Reading a nanobody interface with a LysR family regulator

The target is a LysR family transcriptional regulator from an unclassified Marinomonas, possibly just one domain of it: MQLDDILKLDIKLLVAFATIMEEGSVSRAAEKLGVTQPALSKSLQRLRELFKDSLFTRQAYGLTPTARASELHDLIQPILSSLSELMSSKYLGFKKPRSPL

The starting binder is a nanobody of 122 residues: QVQLQESGGGLVQAGGSLRLSCAASGNTFSYRPMGWYRQAPGKEREFVAGITGSGSTDYADSVKGRFTISRDNAKNTVYLQMNSLKPEDTAVYYCAVGTGSPRGGGLIVRYWGQGTQVTVSS

In silico complex, binder last:
Amino acid sequence: MQLDDILKLDIKLLVAFATIMEEGSVSRAAEKLGVTQPALSKSLQRLRELFKDSLFTRQAYGLTPTARASELHDLIQPILSSLSELMSSKYLGFKKPRSPL
Amino acid sequence: QVQLQESGGGLVQAGGSLRLSCAASGNTFSYRPMGWYRQAPGKEREFVAGITGSGSTDYADSVKGRFTISRDNAKNTVYLQMNSLKPEDTAVYYCAVGTGSPRGGGLIVRYWGQGTQVTVSS
């Protein structure tokens, strides 16, 4: 088991990646995530370091994903879907949302 | 393995409305970008509407303001509400799921539905 490698994953980075992929724009993805564009650009830099790939190249308008980014998006989508199901009321064992803190 | 099943097509008079549904099997639906496409006889398949995993939408100019794409992740279903239908909207409508951005028909399609016929008479 390579548990130490899994512990390097940051779920926020995976969500940032998927959102940039699907919006095709850092500015739209930042708006969707409720973060600043500089903060999301830092997340993109961390993703580039993690996967050792540029992930996106700038074209005339918007971002074009690299082939590696498309492969990663295919792998990440089912991970995010399972995490979303994990966070559903079906599995959290309560009938109403808990207080934030 | 994802399977897509469209429903809701049919014959309608110009100015009328239809609601298409696309039910997806499998647990990967809730974060997958999806789209609706259409193909009229003798024409290429064209983009109609797209929706991201998080719910952002985009539309072809020809349908903007008349069509609305939405999703219900609890039911693993995407919808296309089609209002103010015109004879030129007559086509087979296909649901698609894939990767990348669904905006502007940019979706890299992994799975297609079988299609549902929409016919708009004058």

The site is mostly helical. One side includes target M21, E22, E23, R28 and K32, and the other includes target H73, D74, Q77 and S81. All three of the nanobody's binding loops, CDR1, CDR2 and CDR3, reach it. Numbering is sequential along each chain and follows no antibody scheme.

Every structure and outcome here is a computed prediction, and none comes from an experiment. Each variant mutates the incumbent, the best design so far, and is compared with it.

1. What happens when I108F puts an aromatic ring into CDR3? Result: it is predicted to be severely damaging. Binder I108 only grazes target S70, yet with phenylalanine the complex has no reliable pose. So faint a contact does not explain the loss, and isoleucine stays.

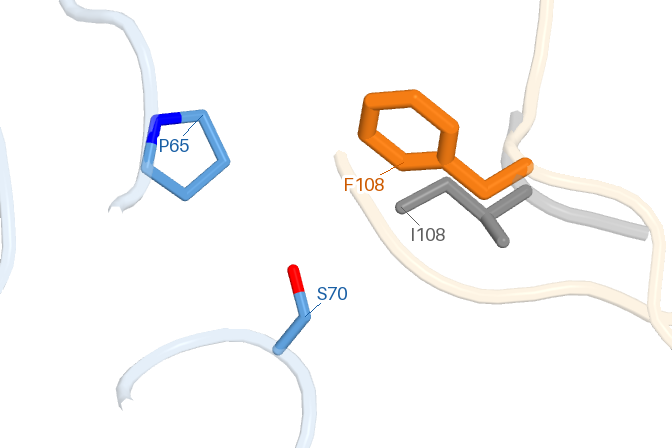
I108F near target P65 and S70, with the old side chain gray, the new one orange and target residues blue. The close-ups each come from a single predicted structure, whose polar contacts are dashed; the description keeps to bonds found in a majority of the models.

2. How does a ring fare in CDR2, with S54Y? Result: it is predicted to boost binding. Serine lies against target K32 and hydrogen-bonds to it through the backbone. Tyrosine gives up that bond but rests on target T19, E22 and K32, and this broader cover probably accounts for the gain. Elsewhere, binder Y31 reaches target S81 while binder T99 eases off target D74. This variant becomes the incumbent.

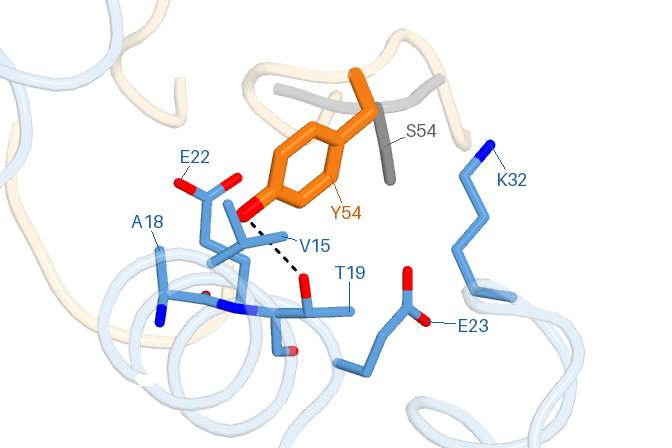
S54Y with target T19, E22, E23 and K32.

3. What does an acid do in CDR1, with Y31D? Result: predicted binding diminishes sharply. Binder Y31 sits against target S81 and S84 and hydrogen-bonds to S84, whereas aspartate yields no dependable pose. It removes the ring and brings a negative charge to a face that already carries target E22 and D74, and either change might hurt. The incumbent stands.

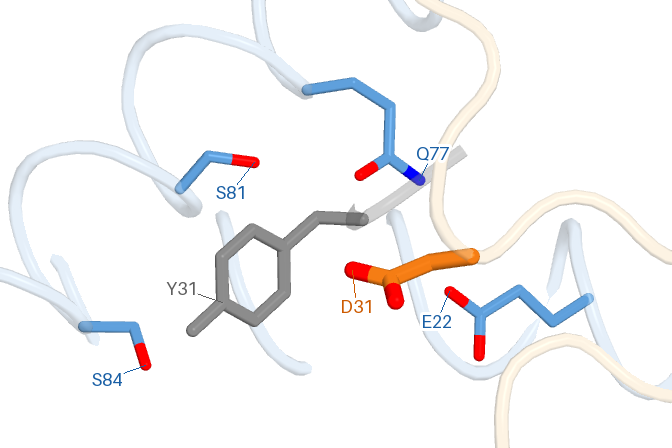
Y31D with target E22, Q77, S81 and S84.

4. Is there room for T99Q in CDR3? Result: the mutation is predicted to be highly damaging. Binder T99 nestles against target H73 and hydrogen-bonds to it. Glutamine can also form hydrogen bonds, but its polar group lies farther from the backbone and may overshoot so close a partner. No convincing complex emerges, and threonine is retained.

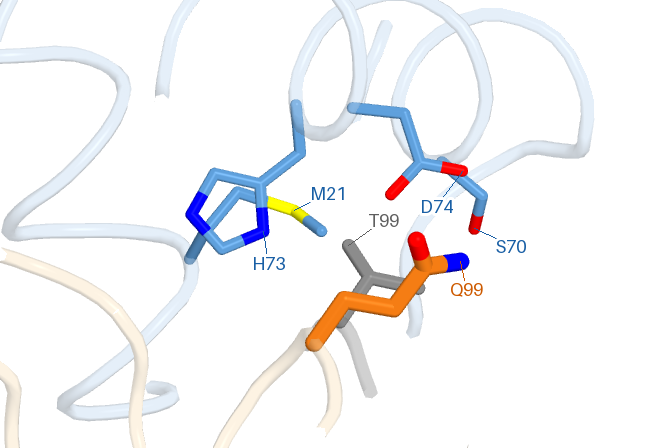
T99Q with target M21, S70, H73 and D74.

5. What follows when G53Y gives a CDR2 glycine a side chain? Result: it is predicted to diminish binding. The backbone bond to target E22 survives, but the ring finds no partner. Binder Y31 picks up target L80 and binder T52 picks up target E23, while binder P33, P102 and R103 lose their close fit against target H73, E22 and E23, respectively. That trade appears unfavorable, and the variant is dropped.

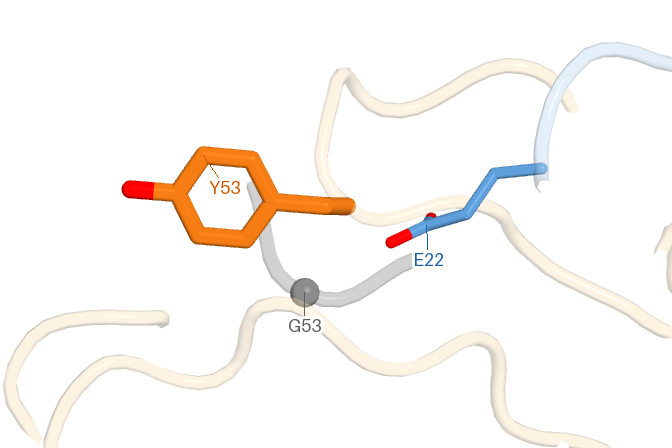
G53Y beside target E22.

6. Does T52R, in the same loop, suit this surface? Result: a large fall in binding is predicted. Binder T52 leans on target E22, so arginine might seem well placed for a salt bridge. The variant has no trustworthy pose, however, perhaps because the long side chain cannot fit where threonine does. T52 remains.

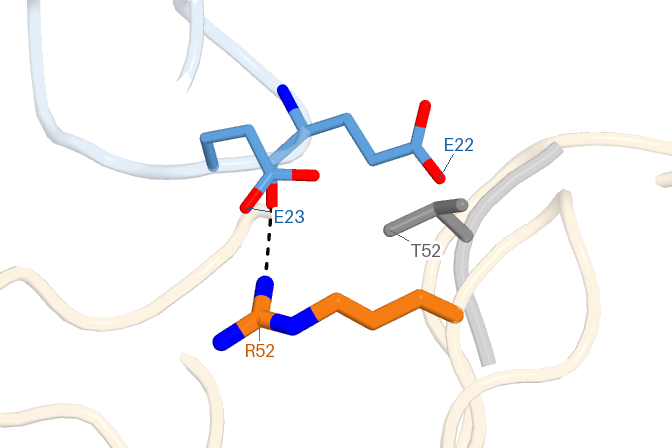
T52R with target E22 and E23.

7. How does CDR3 respond to G100W? Result: the change is predicted to be very damaging. Binder G100 hydrogen-bonds to target H73 through its backbone, which brings the loop close to the helix. Tryptophan probably lacks the space, and the model cannot place this variant with confidence. Glycine is kept.

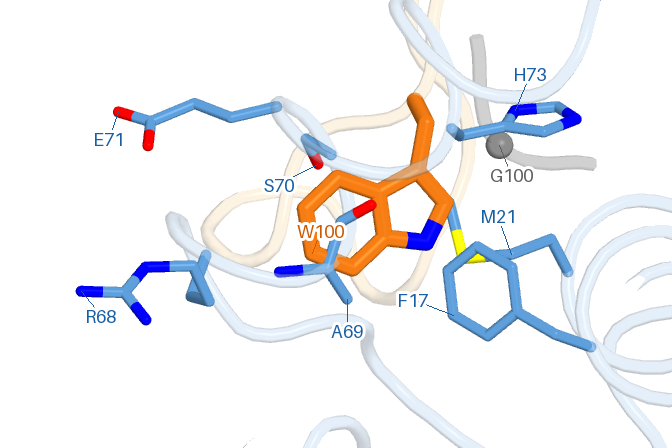
G100W with target F17, M21, S70 and H73.

8. What comes of reversing a CDR3 charge with R110D? Result: binding is predicted to diminish greatly. Binder R110 forms a salt bridge with target D74. Aspartate would replace that attraction with repulsion between acids, a likely reason why no firm pose is found. The arginine stays.

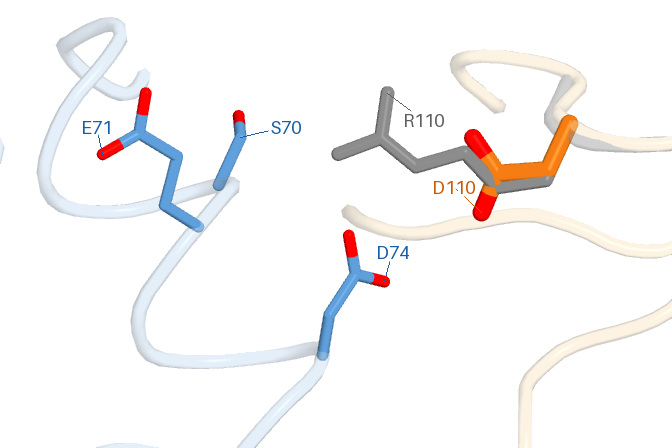
R110D with target S70, E71 and D74.

9. What about S101Y and P102N together in CDR3? Result: the pair is predicted to be severely damaging. Binder S101 bonds backbone to backbone with target M21 and also hydrogen-bonds to the backbone of target E22, while both S101 and P102 press on E22. The variant's pose is uncertain. Added bulk or the loss of proline's rigidity could be responsible, but the two cannot be separated, and neither mutation is kept.

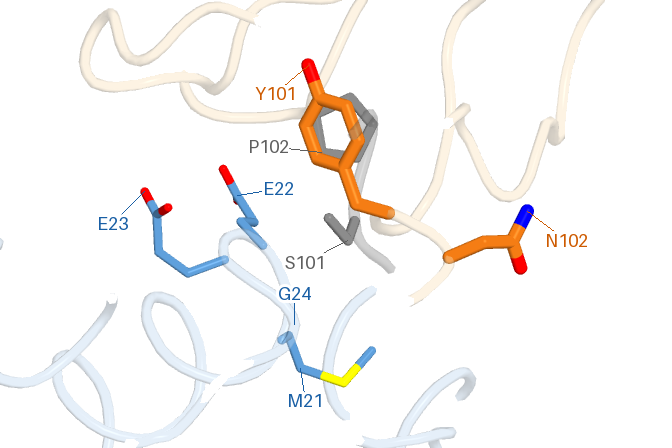
S101Y and P102N with target M21, E22, E23 and G24.

10. How do Y54V in CDR2 and S101D in CDR3 combine? Result: together they are predicted to diminish binding steeply, leaving no credible pose. Valine is probably too short to span target T19, E22 and K32 as tyrosine does, and aspartate would put an acid beside target E22. Either could be the cause, so we cannot blame one alone. The incumbent is unchanged.

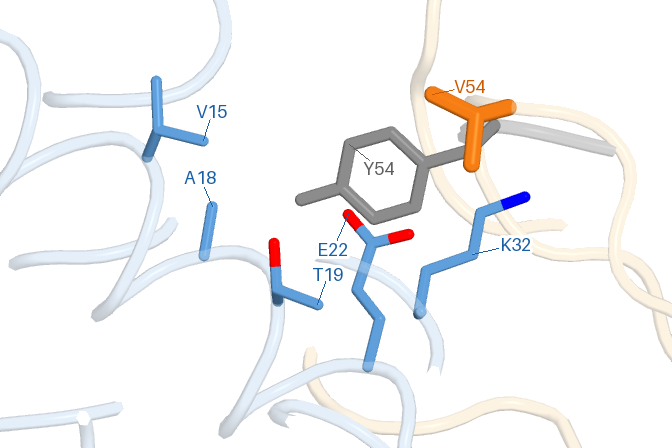
Y54V with target T19, E22 and K32.

11. Where does G100I leave the design? Result: it is predicted to be heavily damaging. Isoleucine is smaller than tryptophan, but it branches right beside the backbone that bonds to target H73. Again the complex cannot be placed reliably, which suggests crowding or a loop shape that needs glycine. G100 stays.

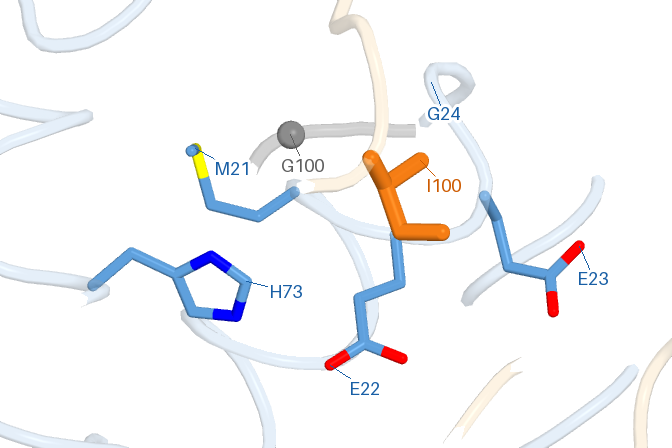
G100I with target M21, E22 and H73.

12. What does an amide do in CDR1, with Y31N? Result: it is predicted to be advantageous. The ring's contacts with target S81 and S84 give way to a hydrogen bond with S81 and a backbone bond with target Q77, although binder G100 loses its bond to target H73. Asparagine is about the size of aspartate, so the earlier loss with Y31D probably reflects charge more than the missing ring. This variant is the new incumbent.

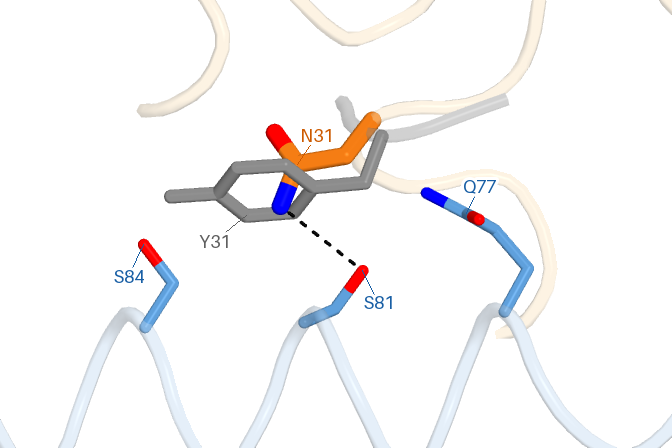
Y31N with target Q77, S81 and S84.

13. Can CDR3 take a flexible side chain, with G100M? Result: predicted binding diminishes drastically. In this incumbent, binder G100 only brushes target M21, E22 and H73, yet methionine leaves the pose unresolved. Aromatic, branched and flexible replacements all fare badly, pointing to a need for glycine's small size or backbone freedom. The mutation is discarded.

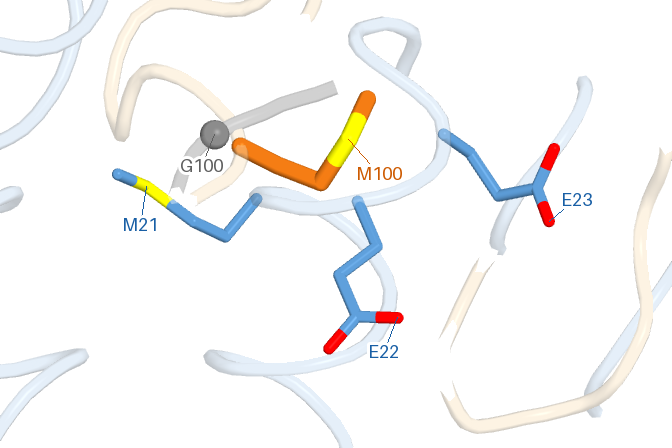
G100M with target M21, E22 and E23.

14. What does removing a methyl group do, with T99S? Result: it is predicted to be tolerated, with binding about the same. Serine keeps the hydrogen bond to target H73. Binder G100 regains its backbone bond to H73, while binder N31 loses its own to target Q77. Set beside T99Q, this suggests that a short hydroxyl side chain is what counts. With no clear gain, the incumbent holds.

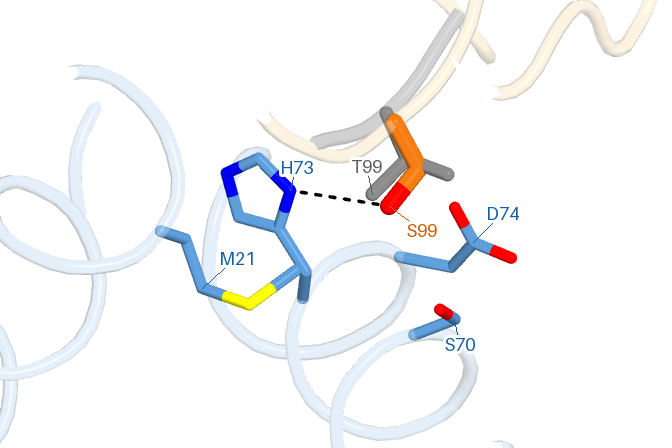
T99S with target M21, S70, H73 and D74.

15. What if G53S accompanies T99S? Result: the pair is predicted to boost binding. Binder S53 keeps the backbone bond to target E22 and adds side-chain hydrogen bonds to target E22 and Q77. Binder S99 still bonds to target H73 and binder G100 regains its bond there, while binder S30 loses a backbone bond to target S81. Since T99S alone is neutral, the gain probably comes from G53S, whose hydroxyl links the two sides of the site. Both mutations enter the incumbent.

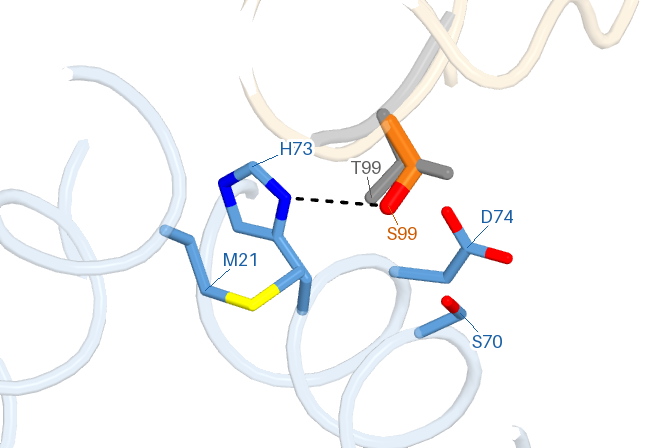
T99S with target M21, S70, H73 and D74.

16. How does R103S play out in CDR3? Result: it is predicted to be strongly damaging. Binder R103 lies against target E23 and R28, forming a salt bridge with the first and facing a like charge in the second. Serine would remove that repulsion, but no secure pose remains, so the bridge and the close fit apparently matter more. R103 is retained.

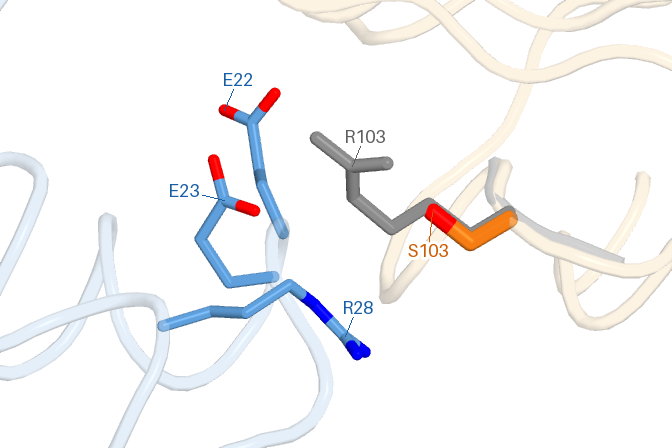
R103S with target E22, E23 and R28.

17. Can an amide stand in for a hydroxyl, with S53N? Result: a steep drop in binding is predicted. Binder S53 hydrogen-bonds to target E22 and Q77, and asparagine may be unable to match that geometry, as its pose is unreliable. Size alone is a poor explanation, because the larger tyrosine keeps a pose in an earlier design. Serine stays.

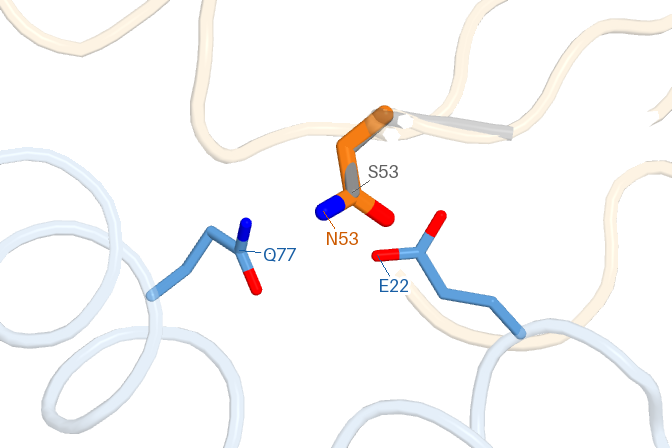
S53N with target E22 and Q77.

18. What does a positive charge do there, with S53K? Result: it is predicted to be very damaging. Lysine could in principle pair with target E22, but it probably cannot reproduce serine's short links to target E22 and Q77. No well-defined complex results, and the incumbent stands.

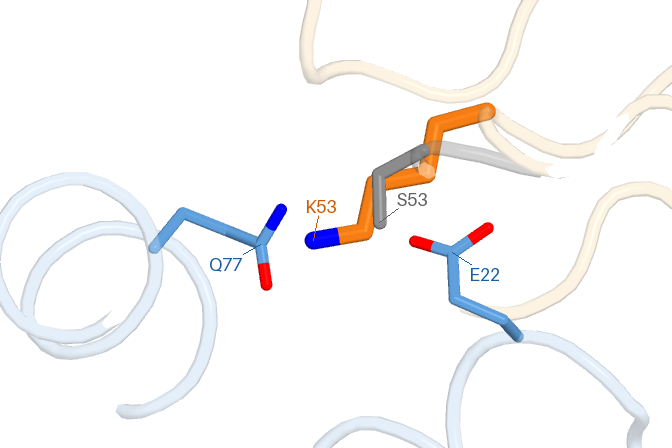
S53K with target E22 and Q77.

The best design overall is variant 15, which carries Y31N, G53S, S54Y and T99S: QVQLQESGGGLVQAGGSLRLSCAASGNTFSNRPMGWYRQAPGKEREFVAGITSYGSTDYADSVKGRFTISRDNAKNTVYLQMNSLKPEDTAVYYCAVGSGSPRGGGLIVRYWGQGTQVTVSS

It is predicted to bind far better than the starting nanobody, though its modelled interface is only moderately confident.

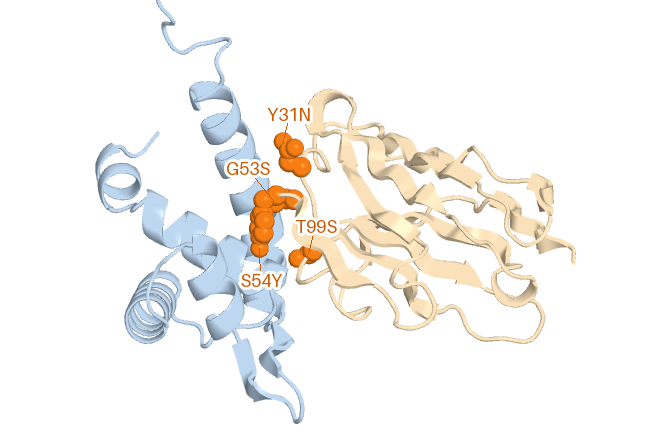
The whole final complex, with the target pale blue, the binder pale orange and side chains that differ from the start as orange spheres.

What, then, does this target want from a binder? The predictions favor a close fit around target E22, supplied by binder P33, T52, S101 and P102, with S101 also bonding to the backbone of target M21. They favor an aromatic ring at binder 54, which in the final design covers target E22, E23 and K32 and hydrogen-bonds to E23.

Short, neutral polar side chains are preferred at three binder positions: asparagine at 31 for target Q77 and S81, serine at 53 for target E22 and Q77, and serine or threonine at 99 for target H73. Arginines serve the target's acids, with binder R103 meeting E23 and binder R110 meeting D74, joined by the untested binder R32.

The predictions argue against aspartate at binder 31 or 110, giving up R103 or G100, and larger side chains at binder 52, 99 or 108. They also discourage placing a long basic residue at binder 52 or 53 merely because an acid is nearby, since a complementary charge appears to help only where the side chain fits.